The target is the PRC barrel domain of ribosome maturation factor RimM from Streptococcus sanguinis: DGEFYYHEIIGLEVYENDVLLGTIKEILQPGANDVWVVKRKGKRDLLLPYIPPVVLGINIEQGRVDVEIPEGL

The starting antibody Fv, numbered sequentially along each chain (H: for heavy, L: for light, no prefix for the target), is: VH: QVQLVQSGAEVKKPGASVKVSCKASGYTFTEYNLHWVRQAPGQGLEWMGRIQPLYDITKYAPRLQDRVTMTRDTSTSTVYMELSSLRSEDTAVYYCAREGYSFSLEYWGQGTTVTVSS VL: DVVMTQSPLSLPVTLGQPASISCKSSQSQVDNNGNNYLHWFQQRPGQSPRRLIYKASNRDSGVPDRFSGSGSGTDFTLKISRVEAEDVGVYYCMQTLHLPDTFGQGTRLEIK

Predicted structure:
Amino acid sequence: DGEFYYHEIIGLEVYENDVLLGTIKEILQPGANDVWVVKRKGKRDLLLPYIPPVVLGINIEQGRVDVEIPEGL
Amino acid sequence: QVQLVQSGAEVKKPGASVKVSCKASGYTFTEYNLHWVRQAPGQGLEWMGRIQPLYDITKYAPRLQDRVTMTRDTSTSTVYMELSSLRSEDTAVYYCAREGYSFSLEYWGQGTTVTVSS
Amino acid sequence: DVVMTQSPLSLPVTLGQPASISCKSSQSQVDNNGNNYLHWFQQRPGQSPRRLIYKASNRDSGVPDRFSGSGSGTDFTLKISRVEAEDVGVYYCMQTLHLPDTFGQGTRLEIK
């Protein structure tokens, strides 16, 4: 019902404003919200909380996630 | 400015393979997917697949997945499309195109004519 | 595969008159954010395709304002308010929400 298995999320391409940021390598469960770890080539991993303001859309079939990165990350 | 420059026309016999190149410039090569689309004479457009150059992630049209391979060379900002076991119905103009704005195809190469004839 | 059905397939138009092209999708092209993954391309004779409209209604840079797109879900329309000689060519819609990406069969616009 709109939930995804972790294996469906790992490896998805992560985009902000149509520009590829990286791919999801890992999902952390520190507490109230899952955190998606985005591996970026040549940059620190990006830690995105799985919440509606940040994760704007998921398309498993196309292999993509659209996000809006919070300021300060 | 964004440019996609493709390799020249090819004439091939049935059963051979063809490899078409697409050299990108004017943007950060690894940030955008490149797609291949072909057009048989007098026909419409057929999506063949795409490649994400940073991670070498490919998606192919199911009809072609057994015969198509897409690769890239990040040092030359070039994507390649190889189609094997050629048939006469593979005669077409092959286009590379850069993805932009909701996965659509914003910039297109000039096209490469591949003719398969006995 | 998502089937994109264009009508008409052949569109003769008098210079200066409006033109309208329909594209119907066998599956909805709206994502959960309300975005339509439906795009329009123009292919002039002997040329590569050129994107005109993305996300149903957003005109690309350099595309004349006589071109407009509308529609949502499964029914989309490309309109040319006043056809000019350089508009001759084939127009394609394309969906990019579902894999594989698919095009409509094309609408050939000609000046009669």

All structures and binding outcomes here are computed predictions, not measurements.

Should a design with asparagine in place of H:Gln52 and glutamate in place of H:Tyr55 bind worse than the start?

Result: No, it is predicted to bind better and becomes the current lead. The starting antibody cannot be placed reliably on the target. Now H:Asn52 hydrogen-bonds to Glu13 and H:Glu55 rests against Thr23, though neither change can be credited alone.

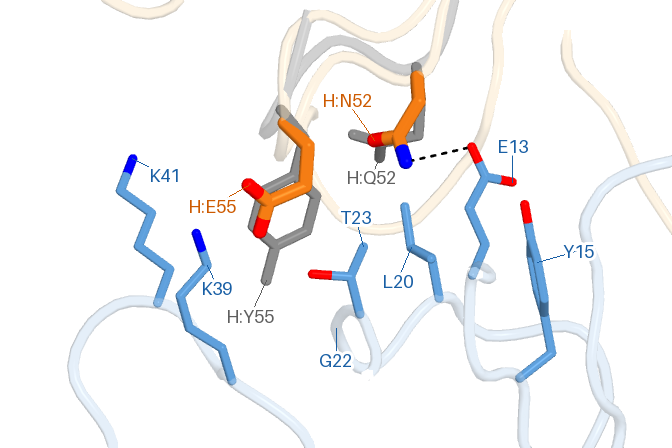
Asparagine in place of H:Gln52 and glutamate in place of H:Tyr55, with old side chains gray, new ones orange, and target residues including Glu13 and Thr23 blue. Dashes in these pictures mark polar contacts in a single prediction; the description keeps to bonds found in a majority of the models.

Does histidine in place of H:Phe103 help or hurt?

Result: It helps predicted binding and is kept. Phenylalanine in this CDR-H3 position lies against Arg64. Histidine preserves that contact, reaches Tyr15 and hydrogen-bonds to Arg64, as does the L:Thr96 backbone. A ring that both packs and bonds seems to suit this setting.

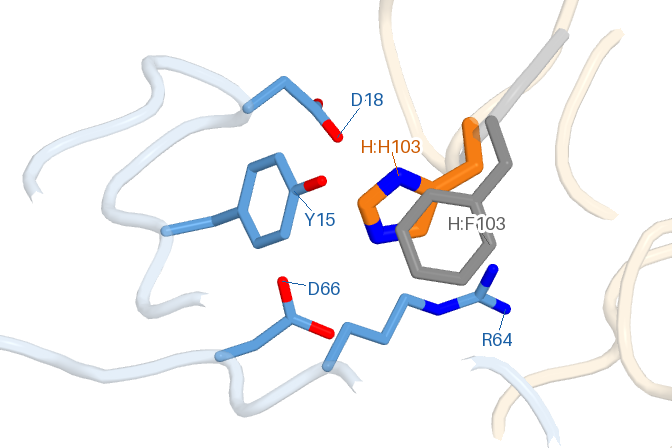
Histidine in place of H:Phe103, near Tyr15 and Arg64.

Does tyrosine in place of H:Arg50, with glutamine in place of H:His103, sacrifice binding strength?

Result: Yes, predicted strength drops. H:Arg50 gives up its hydrogen bonds to the side chain and backbone of Gln62, and the antibody docks differently, with H:Tyr50 against Arg44 and H:Gln103 bonded to Arg40. One or both old residues probably help set the orientation.

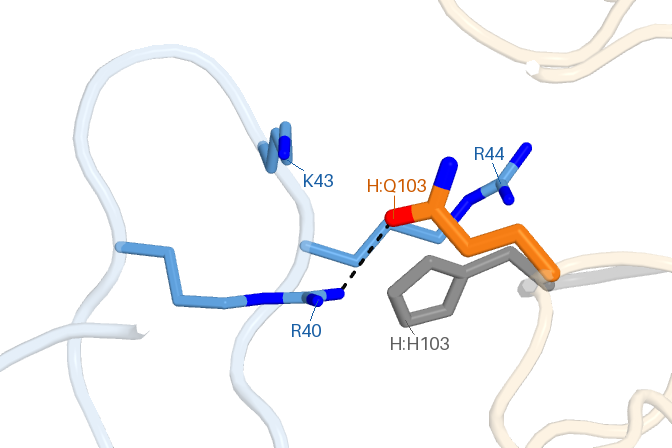
Glutamine in place of H:His103, near Arg40 and Arg44, with the old binder overlaid on the new pose.

Is binding compromised by isoleucine in place of L:Asn33 and glutamine in place of L:His98?

Result: Yes, modelled binding suffers. L:Asn33 hydrogen-bonds to the Leu56 backbone and L:His98 to Glu61, whereas their replacements only lean on those residues. Trading polar bonds for simple contact may be the cost, but the two effects cannot be separated.

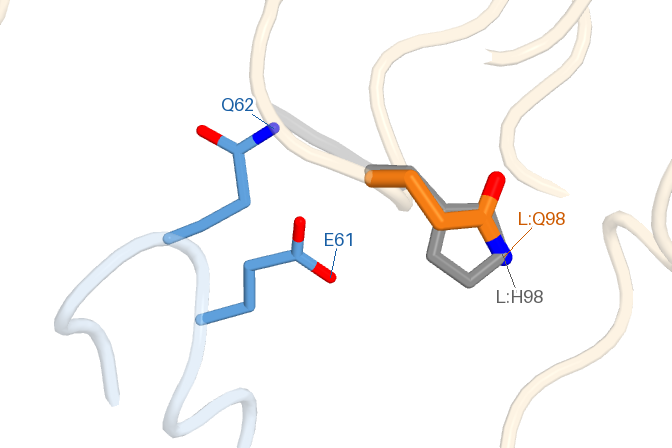
Glutamine in place of L:His98, beside Glu61 and Gln62.

How does predicted affinity respond to isoleucine in place of H:Glu31 and glutamate in place of H:Tyr101?

Result: It falls. Isoleucine retains the Val19 contact and the backbone hydrogen bond with Leu20. H:Tyr101 rests on Asp18, but glutamate hardly reaches it, and putting one acid near another is plausibly unfavorable.

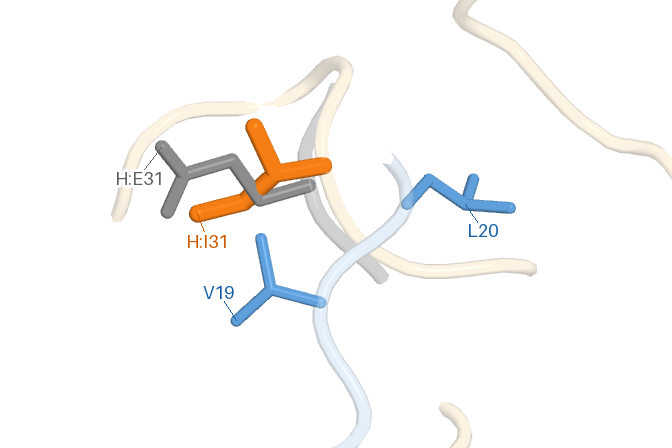
Isoleucine in place of H:Glu31, beside Val19 and Leu20.

Should glutamine in place of H:Asn33 and phenylalanine in place of H:His103 give weaker binding than the current lead?

Result: Yes, the prediction is weaker. The longer glutamine keeps the hydrogen bond to Tyr15 and adds Glu13. Phenylalanine, however, cannot hydrogen-bond to Arg64, and the light chain loses backbone bonds to Arg64 and Gln62. Those losses appear to outweigh the gains.

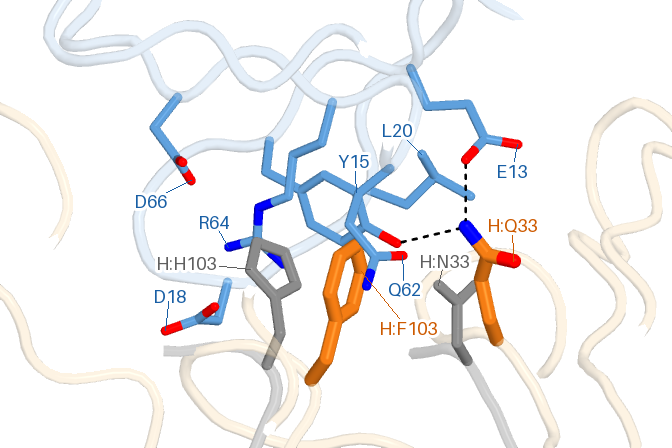
Glutamine in place of H:Asn33 and phenylalanine in place of H:His103, near Glu13, Tyr15 and Arg64.

Does serine in place of H:His103, with isoleucine in place of L:Leu99, help or hurt?

Result: It hurts predicted binding badly. Isoleucine reproduces leucine's contacts with Glu61 and Gln62. Serine still bonds to Arg64 but lacks the ring's packing against Tyr15 and Arg64, and H:Glu31 lets go of Val19 and Leu20. The missing ring is the likelier cause.

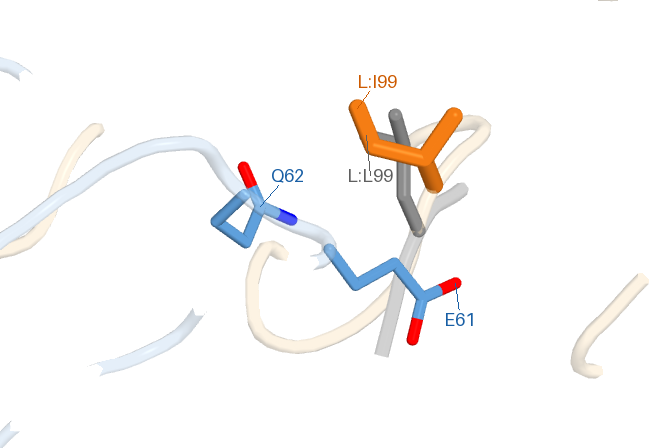
Isoleucine in place of L:Leu99, beside Glu61 and Gln62.

Is strength sacrificed with isoleucine in place of H:Glu31 and tyrosine in place of L:Leu97?

Result: Yes, computed strength declines. Tyrosine keeps the backbone bond to Asn59. This time H:Ile31 only grazes Leu20, without the backbone bond or Val19 contact, and H:Asn33 loses its bond to Tyr15. The heavy chain's grip here seems to loosen.

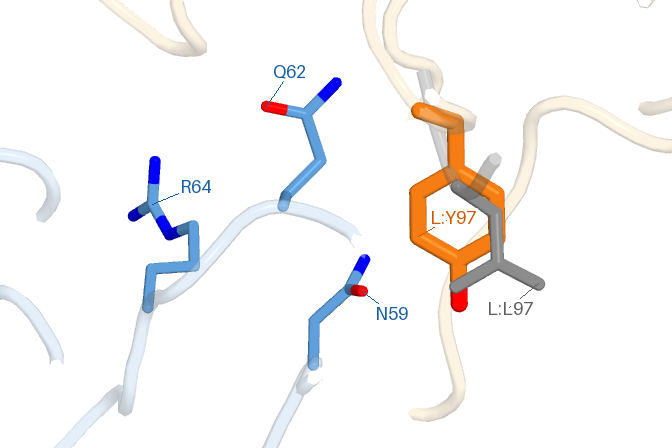
Tyrosine in place of L:Leu97, near Asn59, Gln62 and Arg64.

What happens to predicted affinity with arginine in place of L:Tyr37 and asparagine in place of L:Thr96?

Result: It rises slightly, and both changes carry forward. Like the tyrosine, L:Arg37 only brushes Asp66, but it brings a complementary charge. The backbone bond at L:96 moves from Arg64 to Gln62. H:Glu99 gains a salt bridge to Arg64 and L:Asn32 bonds to the Ile58 backbone, gains perhaps tempered by H:Arg50 nearing the positive Arg64.

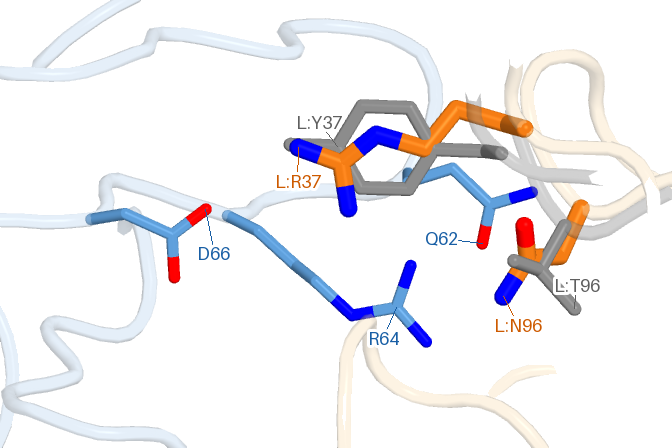
Arginine in place of L:Tyr37 and asparagine in place of L:Thr96, near Gln62, Arg64 and Asp66.

Should we expect worse binding from valine in place of both H:Glu31 and H:His103?

Result: Yes, predicted binding is far worse. The current lead uses these residues to hold Val19, Leu20, Tyr15, Arg64 and Asp66. With the short, branched valines no reliable arrangement emerges, so there are no new contacts to interpret.

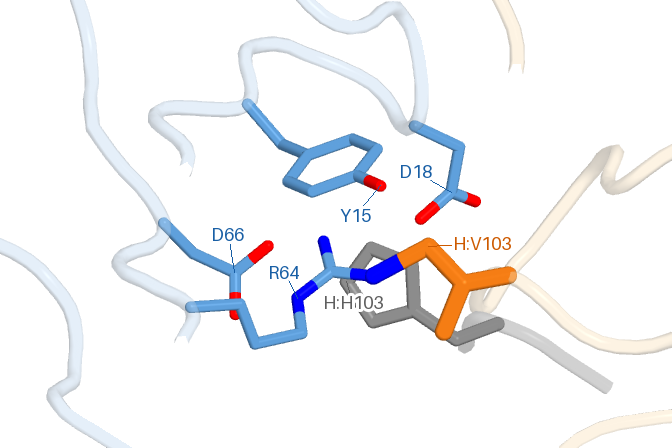
Valine in place of H:His103, with Tyr15, Arg64 and Asp66.

Does phenylalanine in place of H:His103, on its own, help or hurt?

Result: Neither; predicted binding is about the same, and histidine stays. Phenylalanine covers Tyr15 and Arg64 but drops the bond to Asp66, while new contacts from H:Lys59 to Gln62 and H:Tyr101 to Asp18 may compensate. Histidine's earlier advantage apparently depends on its surroundings, with the ring the more consistent need.

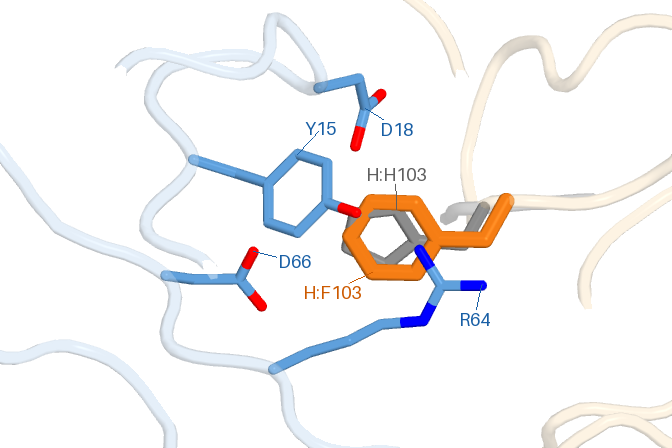
Phenylalanine in place of H:His103, near Tyr15, Arg64 and Asp66.

Does leucine in place of H:Asn33, with glutamate in place of L:Asn58, cost binding strength?

Result: No, predicted strength improves, making this the current lead. Leucine exchanges a hydrogen bond to Tyr15 for packing against it, a reasonable match of greasy side chain and aromatic ring. Neither residue at L:58 makes lasting contact with the target, though an indirect contribution remains possible.

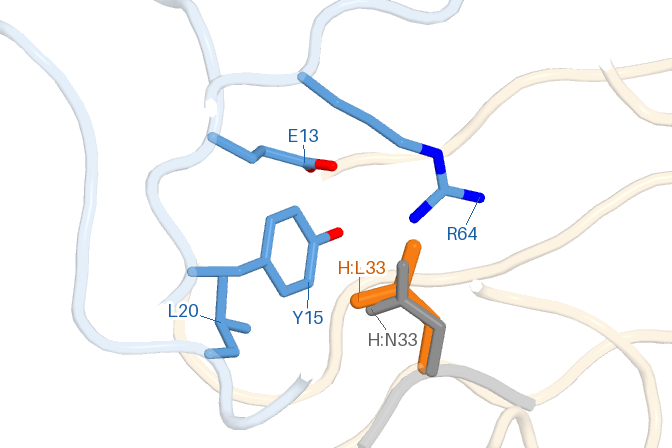
Leucine in place of H:Asn33, near Tyr15 and Leu20.

Do alanine in place of H:Leu33 and phenylalanine in place of H:His103 compromise binding?

Result: Yes, modelled binding weakens. Alanine loses the Tyr15 contact, and phenylalanine keeps its packing but forfeits hydrogen bonds to Arg64 and Asp66. Since phenylalanine alone is roughly neutral in a similar background, suspicion falls mainly on the short alanine.

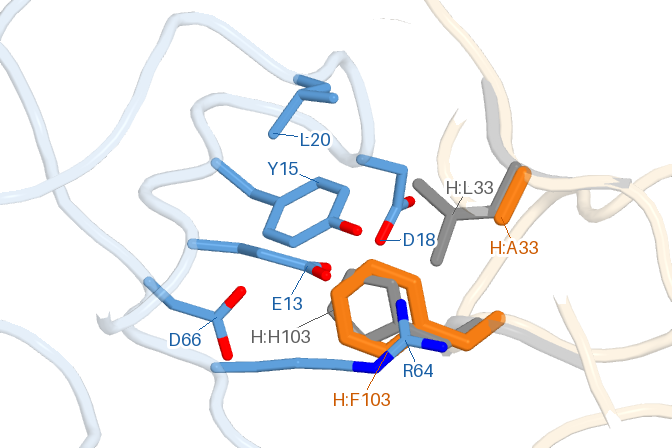
Alanine in place of H:Leu33 and phenylalanine in place of H:His103, near Tyr15, Arg64 and Asp66.

Where does predicted affinity go with glutamine in place of H:Arg50 and lysine in place of H:Asn52?

Result: It falls steeply. In the current lead, these CDR-H2 residues hydrogen-bond to Gln62 and Glu13 respectively, and without them the antibody finds no convincing position. Lysine might look a natural partner for Glu13, but matching charge is evidently not enough in this pair of changes.

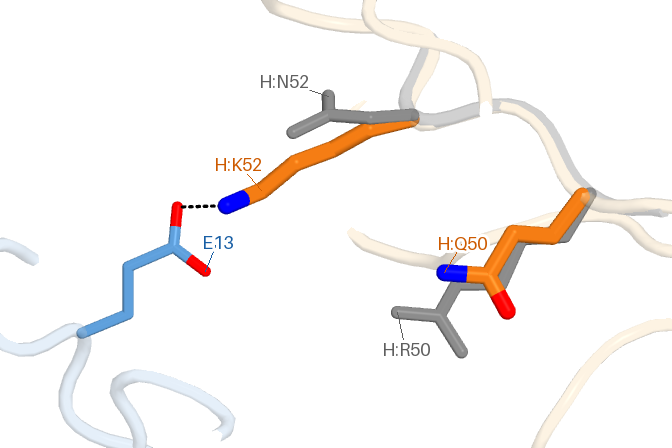
Glutamine in place of H:Arg50 and lysine in place of H:Asn52, with Glu13 and the old binder overlaid on the new pose.

Should arginine in place of H:Tyr101 and glutamine in place of L:Asn33 weaken binding?

Result: No, binding is expected to improve, and both are kept. Glutamine trades the bond to the Leu56 backbone for packing across Leu56 and Gly57, so that bond looks dispensable. Arginine, like the tyrosine it replaces, only skims Asp18, but may benefit from its opposite charge. The contacts do not settle which change matters.

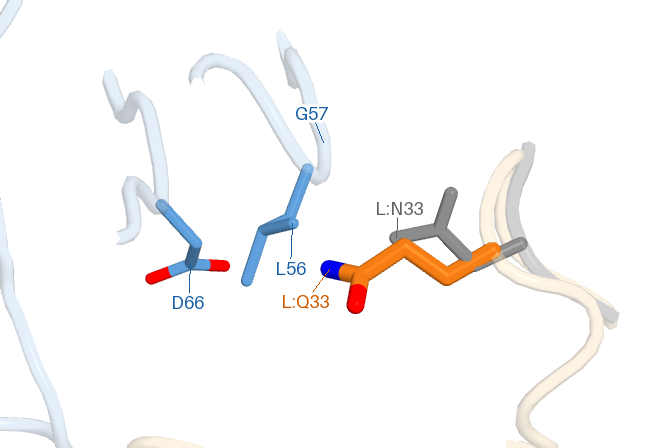
Glutamine in place of L:Asn33, beside Leu56 and Gly57.

Do leucine in place of H:Thr30 and isoleucine in place of H:Glu31 help or hurt?

Result: They hurt predicted binding greatly. H:30 remains at the fringe, grazing Leu20 and now Lys41, and isoleucine preserves the Val19 and Leu20 contacts. The H:Ser102 backbone loses its bond to Asp18, but that hardly explains so large a drop.

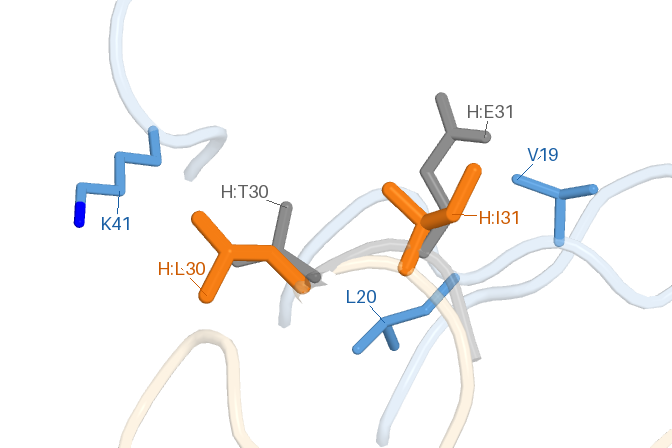
Leucine in place of H:Thr30 and isoleucine in place of H:Glu31, near Val19, Leu20 and Lys41.

Does glycine in place of H:Leu33, with alanine in place of H:Ser102, give up strength?

Result: Yes, computed strength is lower. Alanine maintains the backbone bond to Asp18. Glycine has no side chain to lay against Tyr15, and H:Asn52 loses its bond to Glu13. As with alanine at H:33, too little bulk seems costly.

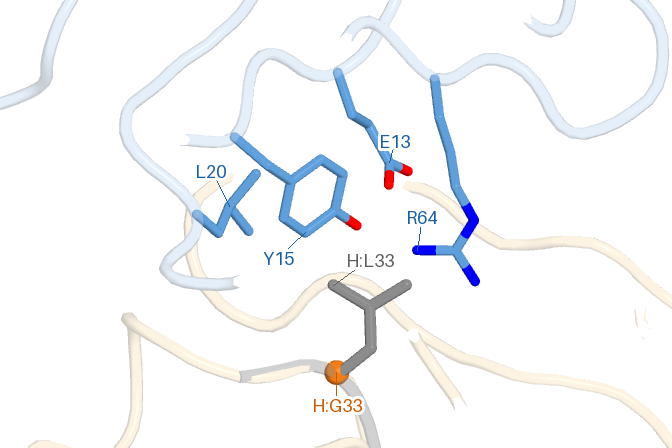
Glycine in place of H:Leu33, near Glu13 and Tyr15.

Is binding compromised by tyrosine in place of H:Thr30 and lysine in place of H:Ile57?

Result: No, predicted binding holds about level, and the current lead stays. Both old residues scarcely meet the target. Tyrosine now packs and hydrogen-bonds with Lys41, and lysine bonds to the Gly11 backbone. Such bonds at the rim may do little more than replace bonds to water.

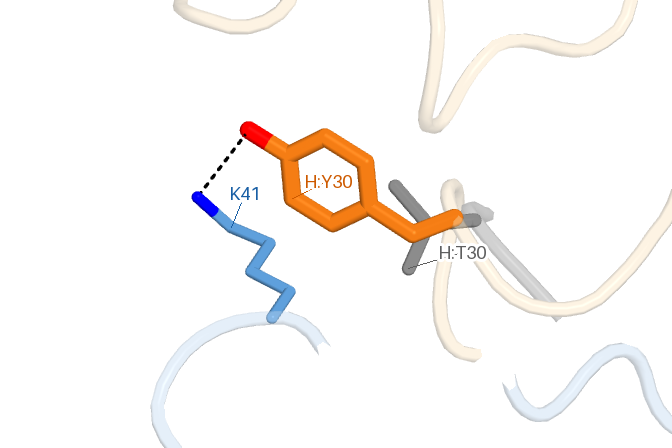
Tyrosine in place of H:Thr30, beside Lys41.

How is predicted affinity affected by serine in place of H:His103 and asparagine in place of L:Gln33?

Result: It falls sharply. Serine again bonds to Arg64, but loses the ring's packing and the Asp66 bond, while asparagine only brushes Leu56 and Gly57. H:Leu33 also leaves Tyr15, and bonds to Asp18 and Glu61 disappear, suggesting that the damage spreads across the interface.

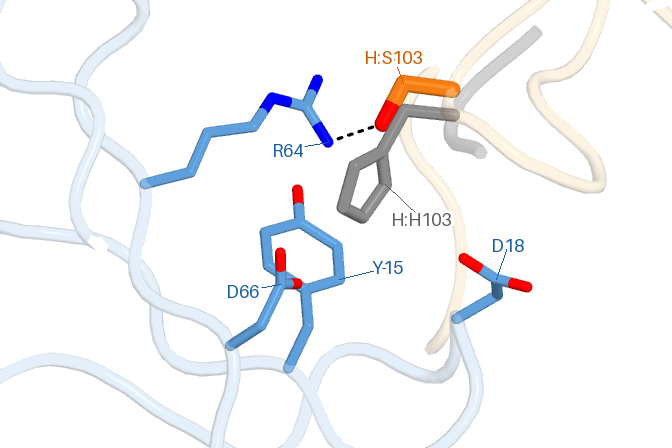
Serine in place of H:His103, near Tyr15, Arg64 and Asp66.

The best design is therefore the one that adds H:Arg101 and L:Gln33 to the earlier H:Asn52, H:Glu55, H:His103, L:Arg37, L:Asn96, H:Leu33 and L:Glu58. It has a confidently modelled interface and is predicted to bind far better than the start: VH: QVQLVQSGAEVKKPGASVKVSCKASGYTFTEYLLHWVRQAPGQGLEWMGRINPLEDITKYAPRLQDRVTMTRDTSTSTVYMELSSLRSEDTAVYYCAREGRSHSLEYWGQGTTVTVSS VL: DVVMTQSPLSLPVTLGQPASISCKSSQSQVDNQGNNRLHWFQQRPGQSPRRLIYKASERDSGVPDRFSGSGSGTDFTLKISRVEAEDVGVYYCMQNLHLPDTFGQGTRLEIK

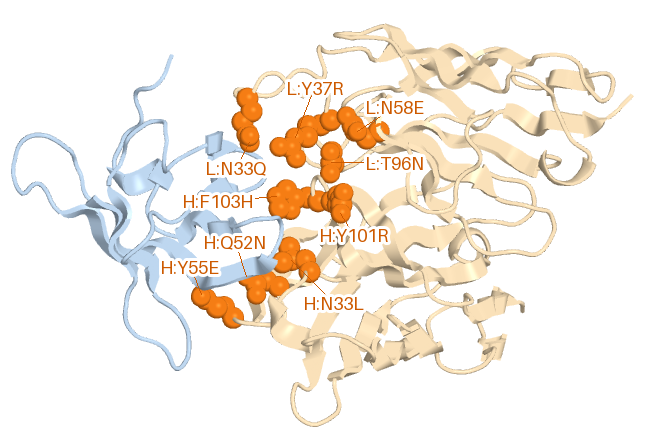
The final complex, with the target pale blue, the binder pale orange and side chains that differ from the start as orange spheres.

So what does this target want? Around Tyr15 and Arg64, the predictions favor a ring at H:103, preferably histidine, which can also bond to Arg64 and Asp66, and a hydrophobic side chain of leucine's size at H:33. They also favor keeping polar partners: H:Arg50 for Gln62, H:Asn52 for Glu13 and L:His98 for Glu61. The best design matches charges through salt bridges from H:Glu55 to Lys39, H:Glu99 to Arg64 and L:Arg37 to Asp66, while L:Gln33 covers Leu56 and Gly57. Backbone bonds tie H:Glu31 to Leu20, H:Ser102 to Asp18 and CDR-L3 to Asn59, Glu61 and Gln62.

The predictions disfavor serine, valine or glutamine at H:103, alanine or glycine at H:33, branched hydrophobic residues at H:31 and replacing H:Arg50. Each warning comes from paired changes, so each is a recurring pattern rather than an isolated effect.